The starting design is an antibody Fv set against a bacterial DUF3151 domain-containing protein. Its structures and binding changes are all computed predictions, not measurements.

Target: MAKDPSDVSAPDQENAGEGVVLADSSVISALSAQGREHFNDVAKDHLNSPLVWALLAEGALLTGSESSDMAAYSYASTGVFLGRQLLEEAGWEPGDTLLWQHLPNQGLIRAMRARAQAARRLGAEEESTQLWADLEELCPDLPQ

Starting design: VH: EVQLQQSGAELVKAGASVKLSCPASGLTSTNPYMHWVKQRPEQGLEWIGRIDPKSGDTKFDPKFQGKATITADTSSNTAYLQLSSLTSEDTAVYYCARKRNLAFAYWGQGTTLTVSS VL: DIQMTQSSSSFSVSLGDRVTITCKATEDISGQLAWYQQKPGSAPRLLISGASYRETGVPSRFSGSGSGKDYTLSITSLQTEDVATYYCQQSYKAPTTFGGGTKLEIK

Modelled complex:
């Protein structure tokens, strides 16, 4: 009789592990339940979520004016600040990763990316380059 | 390989303070943080706190704030746990530990603290 | 704080048995769970991290599984050296917390 296939699911080289998973999942559930067209209502109940601020930043980047790029920088910086607080609460330590594949991590990751994008548009190229380097180290599975 | 060589057993009078040490040796780690864990018979394991020895920044379980102080000496690769105003509830084994991949991969041998009245 | 509950404090087991130890969290910890083995007079030893990732040098008869709030440690073909207390630990939110332990006794 063959063994349960799930008994062999663990990868041999998994000591890179799953990395940190942030406590930013409630906003994802709310957006799923209410739909993204109700974002403003969901956002009001989740102002401490990095994902809320990442989405605002991404929206402002789509507009593409200098004033909307300034707003994107501000929104993204708020998301980064809140997301770094979540990293500390999760016990993140040097060398740990924050994988994209874990949906609750995407708020901080997208906020960092949006901040790097806004910084470049605004002429802060050294800041943007450093943010991309930090993000690549933190999030090795970031989609290209 | 990382090794954590904790100080020996302590017998200390209630009301006093004690400072436990955890010198580290072995391979260089990208994660220098040191954690302290308390174990009482029948009470299991309780995380006390941790230190980043480079910056001196600490974080504690709130129940140990005011009881525990964690310090480090980077020149000797040693972390310290100081416990103040000792009571019988402080009688325990104290471990230093280091994380890898979010789990405590390296543990000291433990230091037994006995608080006498 | 997230509380970790191991519902059985001890098991009496026979050599060669399959043993399953459970651990339940008060909230979803997204697989951020470790298992430790502790023998009398020794420090805990890490067995499993990330719910299912076996530490180097841990025998393949140990495996971990679970998601959300519910996690298990399985030991197939129990050996005499597996007599120990087993603890789970969540690392999802500070403060990191441990289960109360499950002691295995052969016989």
């Amino acid at each position: 009789m063959a063994k349960d296939p799930s008994d062999v699911s663990a990868p041999d080289q998994e000591n890179a592990g799953e990395g940190v998973v942030l406590a930013d999942s409630s906003v994802i559930s709310a957006l799923s339940a209410q739909g993204r067209e109700h974002f403003n209502d969901v956002a009001k109940d989740h102002l401490n979520s990095p994902l809320v601020w990442a989405l605002l930043a991404e929206g402002a980047l789509l507009t593409g004016s200098e004033s909307s790029d300034m707003a994107a920088y501000s929104y993204a910086s708020t998301g980064v600040f809140l997301g770094r607080q979540l990293l500390e609460e999760a016990g993140w330590e040097p060398g740990d990763t924050l994988l994209w594949q874990h949906l609750p991590n995407q708020g901080l990751i997208r906020a960092m990316r949006a901040r790097a994008q806004a910084a470049r548009r605004l002429g802060a190229e050294e800041e943007s380059t450093q943010l991309w380097a930090d993000l690549e180290e933190l999030c090795p599975d970031l989609p290209q | 390989e990382v090794q954590l060589q904790q100080s020996g057993a302590e017998l200390v009078k209630a009301g006093a303070s004690v400072k436990l040490s955890c010198p580290a040796s072995g391979l260089t780690s990208t994660n220098p943080y040191m954690h302290w864990v308390k174990q009482r018979p029948e009470q299991g394991l309780e995380w006390i706190g941790r230190i980043d020895p480079k910056s001196g920044d600490t974080k504690f379980d709130p129940k140990f704030q005011g009881k525990a102080t964690i310090t480090a000496d980077t020149s000797s690769n040693t972390a310290y746990l100081q416990l103040s105003s000792l009571t019988s509830e402080d009688t325990a084994v104290y471990y230093c530990a280091r994380k890898r991949n979010l789990a405590f991969a390296y543990w000291g041998q433990g230091t037994t603290l006995t608080v006498s009245s | 704080d997230i509380q970790m509950t191991q519902s059985s404090s001890s098991f009496s087991v026979s050599l060669g048995d399959r043993v399953t130890i459970t651990c339940k969290a008060t909230e979803d910890i997204s697989g951020q769970l470790a298992w430790y083995q502790q023998k009398p007079g020794s420090a805990p030893r890490l067995l499993i991290s990330g719910a299912s990732y076996r530490e180097t040098g841990v025998p393949s008869r140990f495996s971990g599984s679970g998601s959300g709030k519910d996690y298990t440690l399985s030991i197939t073909s129990l050996q005499t050296e597996d007599v120990a207390t087993y603890y789970c630990q969540q690392s999802y939110k500070a403060p990191t917390t441990f289960g109360g332990g499950t002691k295995l006794e052969i016989k």

Numbering runs sequentially along each chain, and residues not marked heavy or light belong to the target. Heavy Asn31, Tyr33, His35 and Lys99 gather around the target's loop residue Glu93, while light Ser30, Gln32 and Tyr92 lie against Val21 on another loop. Each variant is built on the best design so far, the incumbent, and compared with it.

Does heavy S29L + heavy L102D make the binder stick better?

Result: Yes, predicted binding improves, and this becomes the incumbent. In CDR-H3, heavy Leu102 rested on Val20, whereas the aspartate lies against Gly19, close to the like charge of Asp96. Heavy 29 makes no lasting contact either way. The pose shifts, bringing heavy Asn31 to Gly95 and Asp96 and heavy Pro32 to Pro94, which may outweigh the repulsion.

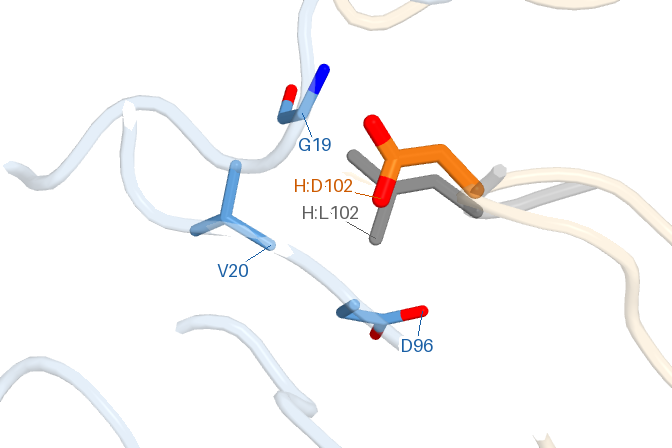
Heavy L102D near Gly19, Val20 and Asp96, with the old binder overlaid on the new pose, the old side chain gray, the new one orange and target residues blue. Here and below, any dashes link polar atoms that lie close in one sampled model; the text goes by what most predictions agree on, which may be fewer bonds.

Does heavy K99R + light S49I + light K93L give a better or a worse binder?

Result: A far worse one in the prediction, with no reliable pose. Heavy Lys99 had lain against Glu93 and formed a salt bridge with Asp96, while light Lys93 only grazed the target and light Ser49 had no stable contact. Arginine's broader tip may fit poorly, but the three mutations cannot be separated.

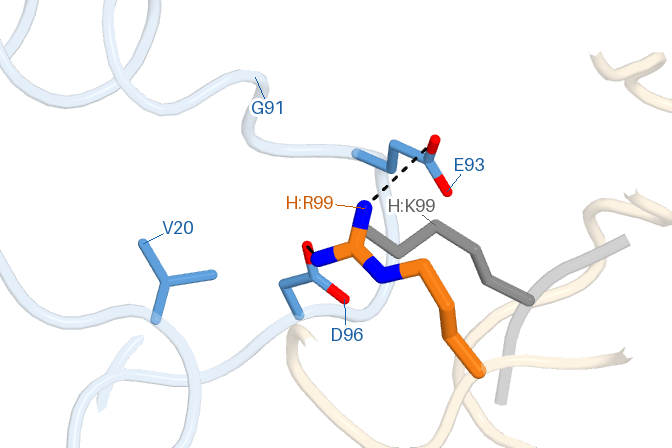
Heavy K99R with Val20, Gly91, Glu93 and Asp96.

Is it correct to say that light E55Q outperforms the incumbent?

Result: Yes, it is predicted to bind better and is carried forward. This CDR-L2 glutamate only brushed Asn15, but the glutamine hydrogen-bonds to Glu18. A neutral amide plausibly suits this acidic stretch because it can donate a hydrogen bond without being repelled. Heavy Asn101 also reaches the Thr97 backbone, and heavy Asp102 no longer sits close to Asp96.

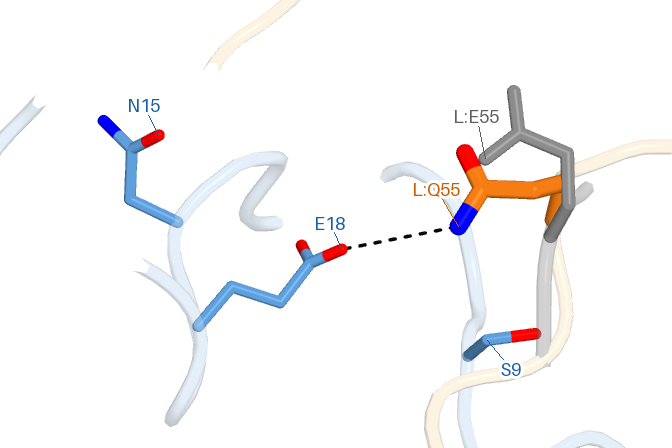
Light E55Q with Ser9, Asn15 and Glu18.

Is heavy D102N + heavy A103I + light Q32R a favourable change?

Result: Yes, the model favours it, and all three mutations are kept. Heavy 102 goes from skimming Gly19 and Asp96 to hydrogen-bonding with the Ala90 backbone. Light Arg32, in CDR-L1, retains glutamine's hold on the Gly19 backbone and Val21, and heavy 103 remains out of steady contact. In the shifted pose, heavy Lys99 forms a salt bridge with Glu93. Making the binder more positive probably suits this acidic surface.

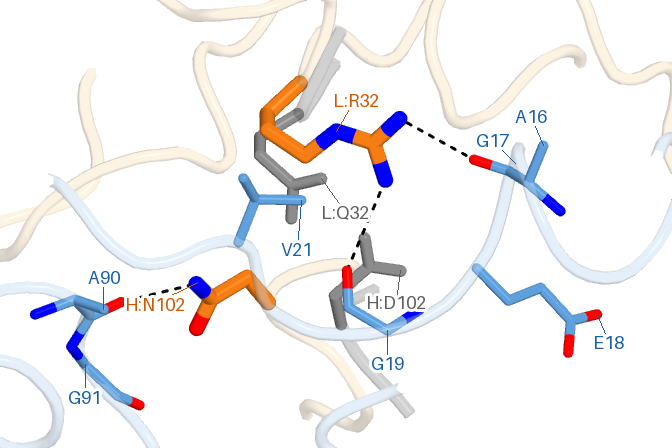
Light Q32R and heavy D102N with Ala16 through Gly19, Val21, Ala90 and Gly91.

Does heavy Y33T + light Y92E enhance binding?

Result: No, predicted binding drops sharply. The heavy Tyr33 ring in CDR-H1 covered Glu93 and Pro94, while threonine hydrogen-bonds to Glu93 but misses the proline. Light Tyr92 in CDR-L3 covered Val21 and Ala23, while glutamate hardly reaches the target. New salt bridges elsewhere apparently cannot make up for the two rings.

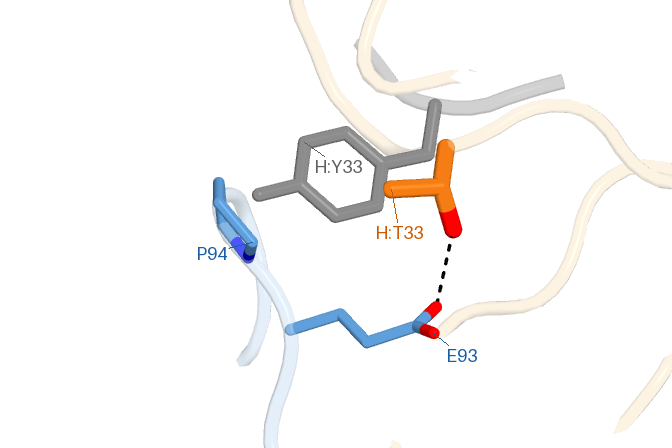
Heavy Y33T with Glu93 and Pro94, the old binder overlaid on the new pose.

Verdict on light K93H?

Result: Detrimental, according to the model. This CDR-L3 lysine formed a salt bridge with Glu89, on a target helix. Histidine, shorter and mostly uncharged, settles against Ala90 instead. The lost charge pair is a likely cause, though the pose also moves and light Tyr92 leaves Ala23.

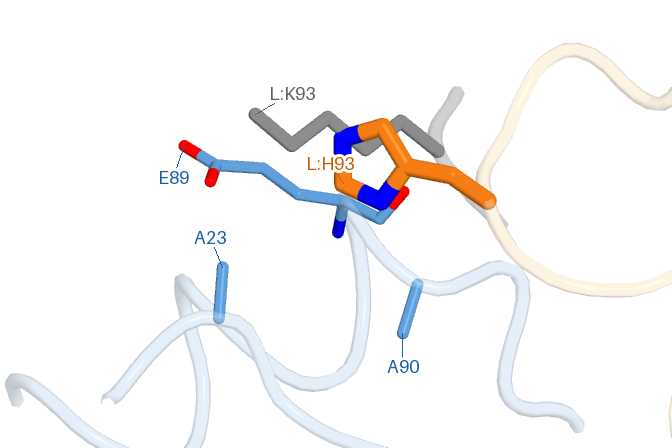
Light K93H with Ala23, Glu89 and Ala90.

Does heavy N101T tighten the binder's grip?

Result: No, predicted binding weakens. Threonine preserves this CDR-H3 position's contacts with Gly19 and Asp96 but loses the hydrogen bond to the Thr97 backbone, perhaps because its hydroxyl lacks the reach of asparagine's amide. Light Tyr53 and Tyr92 also lose contacts as the pose adjusts.

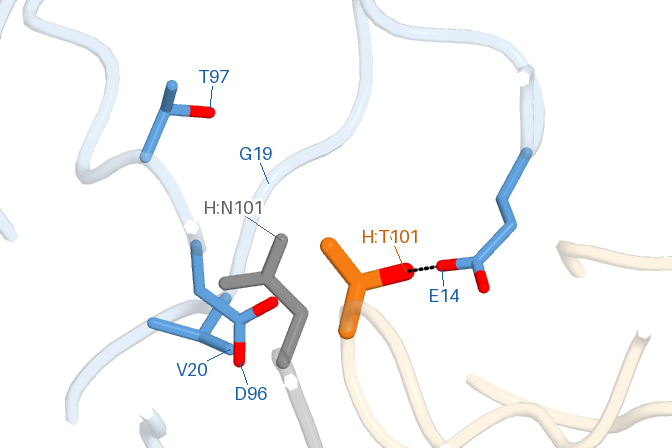
Heavy N101T with Glu14, Gly19, Val20, Asp96 and Thr97.

Is the binder better or worse with heavy K99S + light G50N?

Result: Much worse as modelled, and it finds no dependable pose. Heavy Lys99 bonded to both Glu93 and the Gly91 backbone, a job for which serine has neither the charge nor the length. Light Gly50 was just touching Gly17, so crowding by asparagine could also contribute.

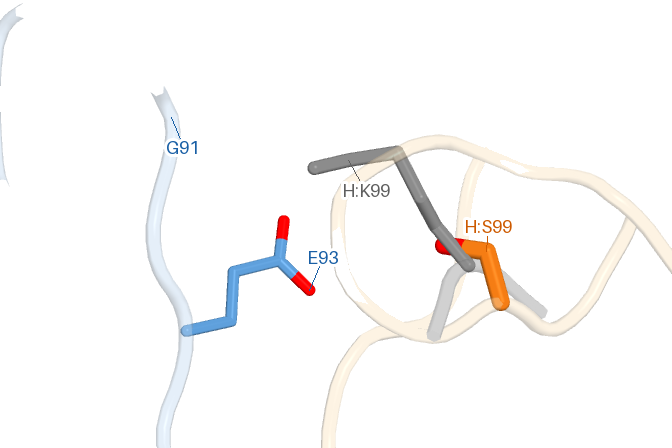
Heavy K99S with Gly91 and Glu93, the variant overlaid on the earlier design's pose.

Would it be fair to say that light R32Q beats the incumbent?

Result: No, predicted performance is on par, and the incumbent stays. The restored glutamine still lies on Val21 but lacks arginine's hydrogen bond to the Gly19 backbone. That bond seems dispensable, and the earlier three-mutation gain probably owed more to the heavy chain.

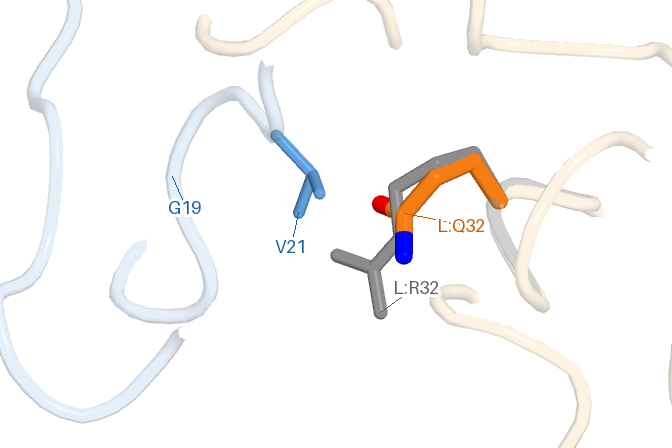
Light R32Q with Gly19 and Val21, the old binder overlaid on the new pose.

Is light Y53W favourable for binding?

Result: No, it is computed to be unfavourable. This CDR-L2 tyrosine lay along Gln13, Ala16 and Gly17 on a target helix, but tryptophan only grazes Ala16. The larger ring seems to fit poorly, and light Tyr92 comes away from Val21 and Ala23 as the binder moves.

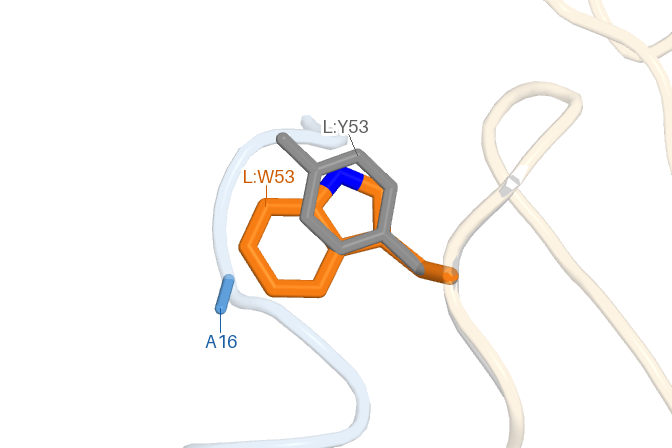
Light Y53W with Ala16, the old binder overlaid on the new pose.

Does heavy N102Y + light Y53F strengthen binding?

Result: No, the model expects weaker binding. Heavy Tyr102 keeps the bond to the Ala90 backbone and adds contact with Val20, but light Phe53 loses its footing on the helix. The salt bridge from heavy Lys59 to Glu88 also goes. Either the added bulk or the missing hydroxyl could be responsible.

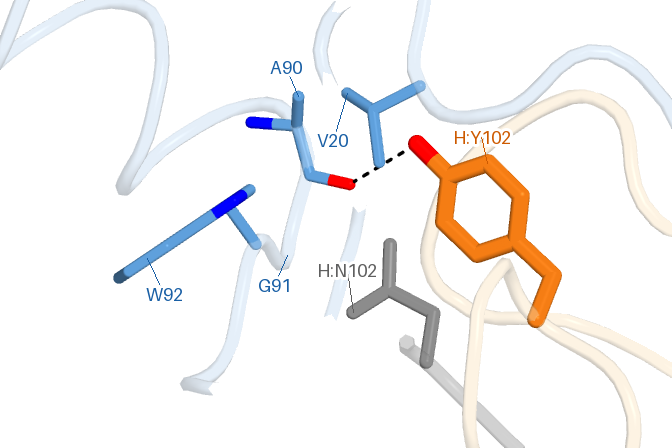
Heavy N102Y with Val20, Ala90, Gly91 and Trp92.

Verdict on heavy Y33F + light S49M?

Result: Neutral in the prediction, so neither is kept. Phenylalanine covers Glu93 and Pro94 as tyrosine did, suggesting that the ring matters more here than the hydroxyl. Methionine gives light 49, a framework position, new contact with Gly17 and Glu18, but the pair brings no net gain.

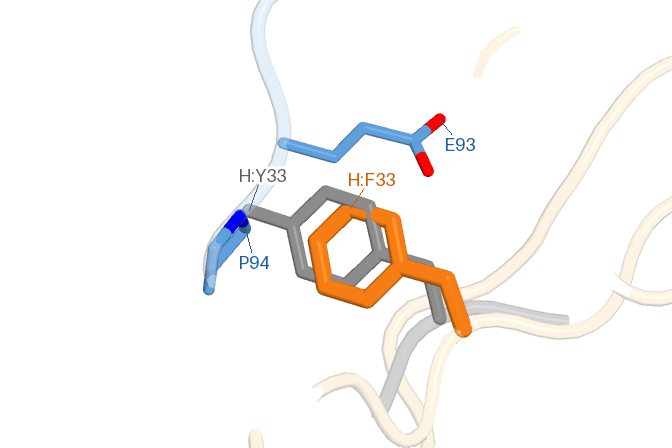
Heavy Y33F with Glu93 and Pro94.

Does heavy N102R + light Y92K help the binder stick?

Result: No, predicted binding is far worse. Heavy Arg102 trades the Ala90 bond for one to the Gly91 backbone, lies on Gly19 and Val20, and forms a salt bridge with Asp96. Light Lys92, however, abandons Val21 and Ala23, and heavy His35, Lys59 and Lys99 each lose a polar contact. Extra positive charge apparently cannot rescue a disturbed fit.

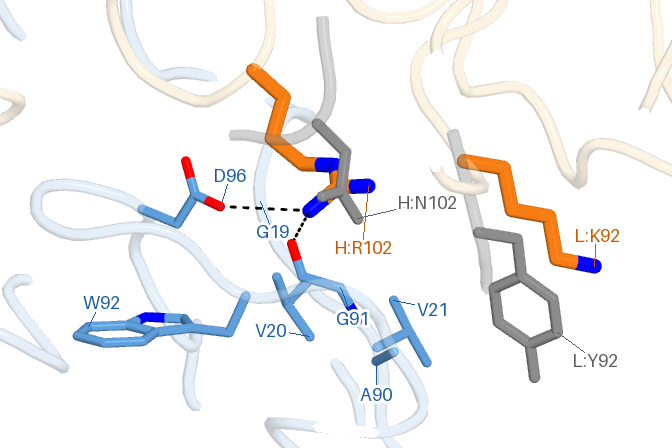
Heavy N102R and light Y92K with Gly19 through Val21, Ala90 through Trp92, and Asp96.

Does heavy N31T + light R32S leave a better or a worse binder?

Result: Neither; predicted binding is comparable, and the incumbent stands. Heavy 31 gives up its hydrogen bond to Glu93, and light 32 releases Gly19 and scarcely meets Val21. Both positions may be tolerant, although a new salt bridge from heavy Arg100 to Glu14 could be compensating.

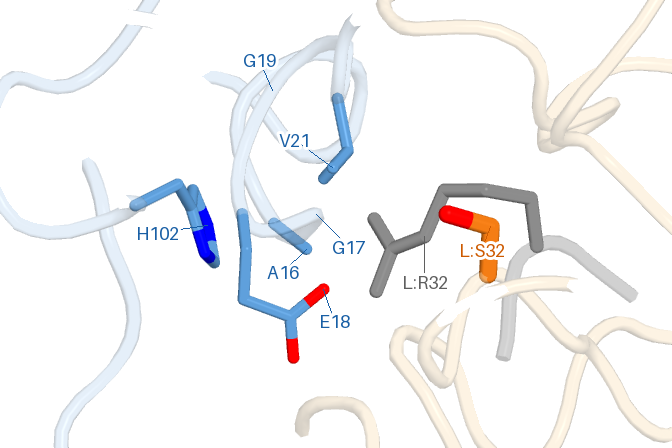
Light R32S with Ala16 through Gly19, Val21 and the target's His102.

Can we say that heavy H35Y + heavy K99S + light Y92F outperforms the incumbent?

Result: No, it falls far short in the model, with no trustworthy pose. Heavy His35 and Lys99 both bonded to Glu93, and replacing them together probably dismantles that site. Phenylalanine keeps a ring at light 92, where tyrosine covered Val21 and Ala23, but its own effect is unknown.

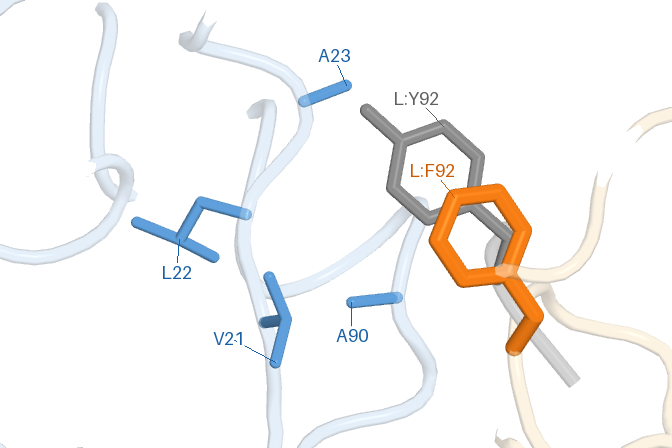
Light Y92F with Val21, Leu22, Ala23 and Ala90.

The best design overall comes from the fourth variant, and differs from the start by heavy S29L + L102N + A103I and light Q32R + E55Q. It is predicted to bind far better than the start, with a confidently modelled interface.

Final design: VH: EVQLQQSGAELVKAGASVKLSCPASGLTLTNPYMHWVKQRPEQGLEWIGRIDPKSGDTKFDPKFQGKATITADTSSNTAYLQLSSLTSEDTAVYYCARKRNNIFAYWGQGTTLTVSS VL: DIQMTQSSSSFSVSLGDRVTITCKATEDISGRLAWYQQKPGSAPRLLISGASYRQTGVPSRFSGSGSGKDYTLSITSLQTEDVATYYCQQSYKAPTTFGGGTKLEIK

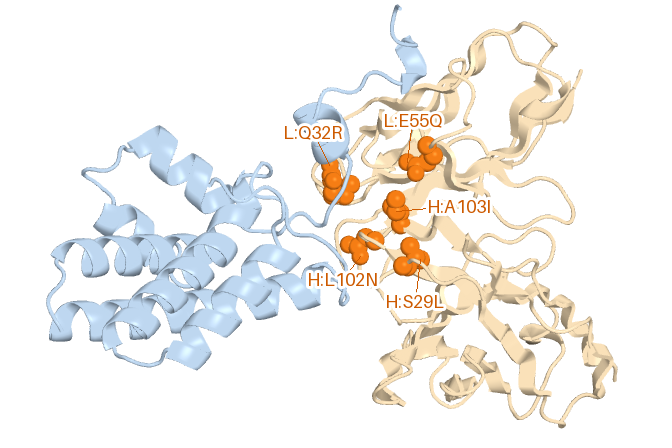
The final complex, with the target pale blue, the binder pale orange and side chains that differ from the start as orange spheres.

For this target, the predictions favour well-placed positive charges and hydrogen-bond donors facing the acidic residues. Heavy Lys99 and His35 meet Glu93, heavy Lys59 meets Glu88, and light Lys93 meets Glu89. Neutral amides suit heavy 101 and 102, where they reach exposed backbone, and glutamine is preferred to glutamate at light 55. Aromatic rings supply the packing: tyrosine or phenylalanine at heavy 33 over Pro94, tyrosine at light 53 along the helix, and tyrosine at light 92 over Val21 and Ala23. Light 32, and perhaps heavy 31, leave room for change.

The predictions argue against histidine at light 93, threonine at heavy 101 and tryptophan at light 53, each tested alone. They also discourage replacing heavy Lys99 or putting a charge at light 92: every such variant fares far worse, though always in company with other mutations.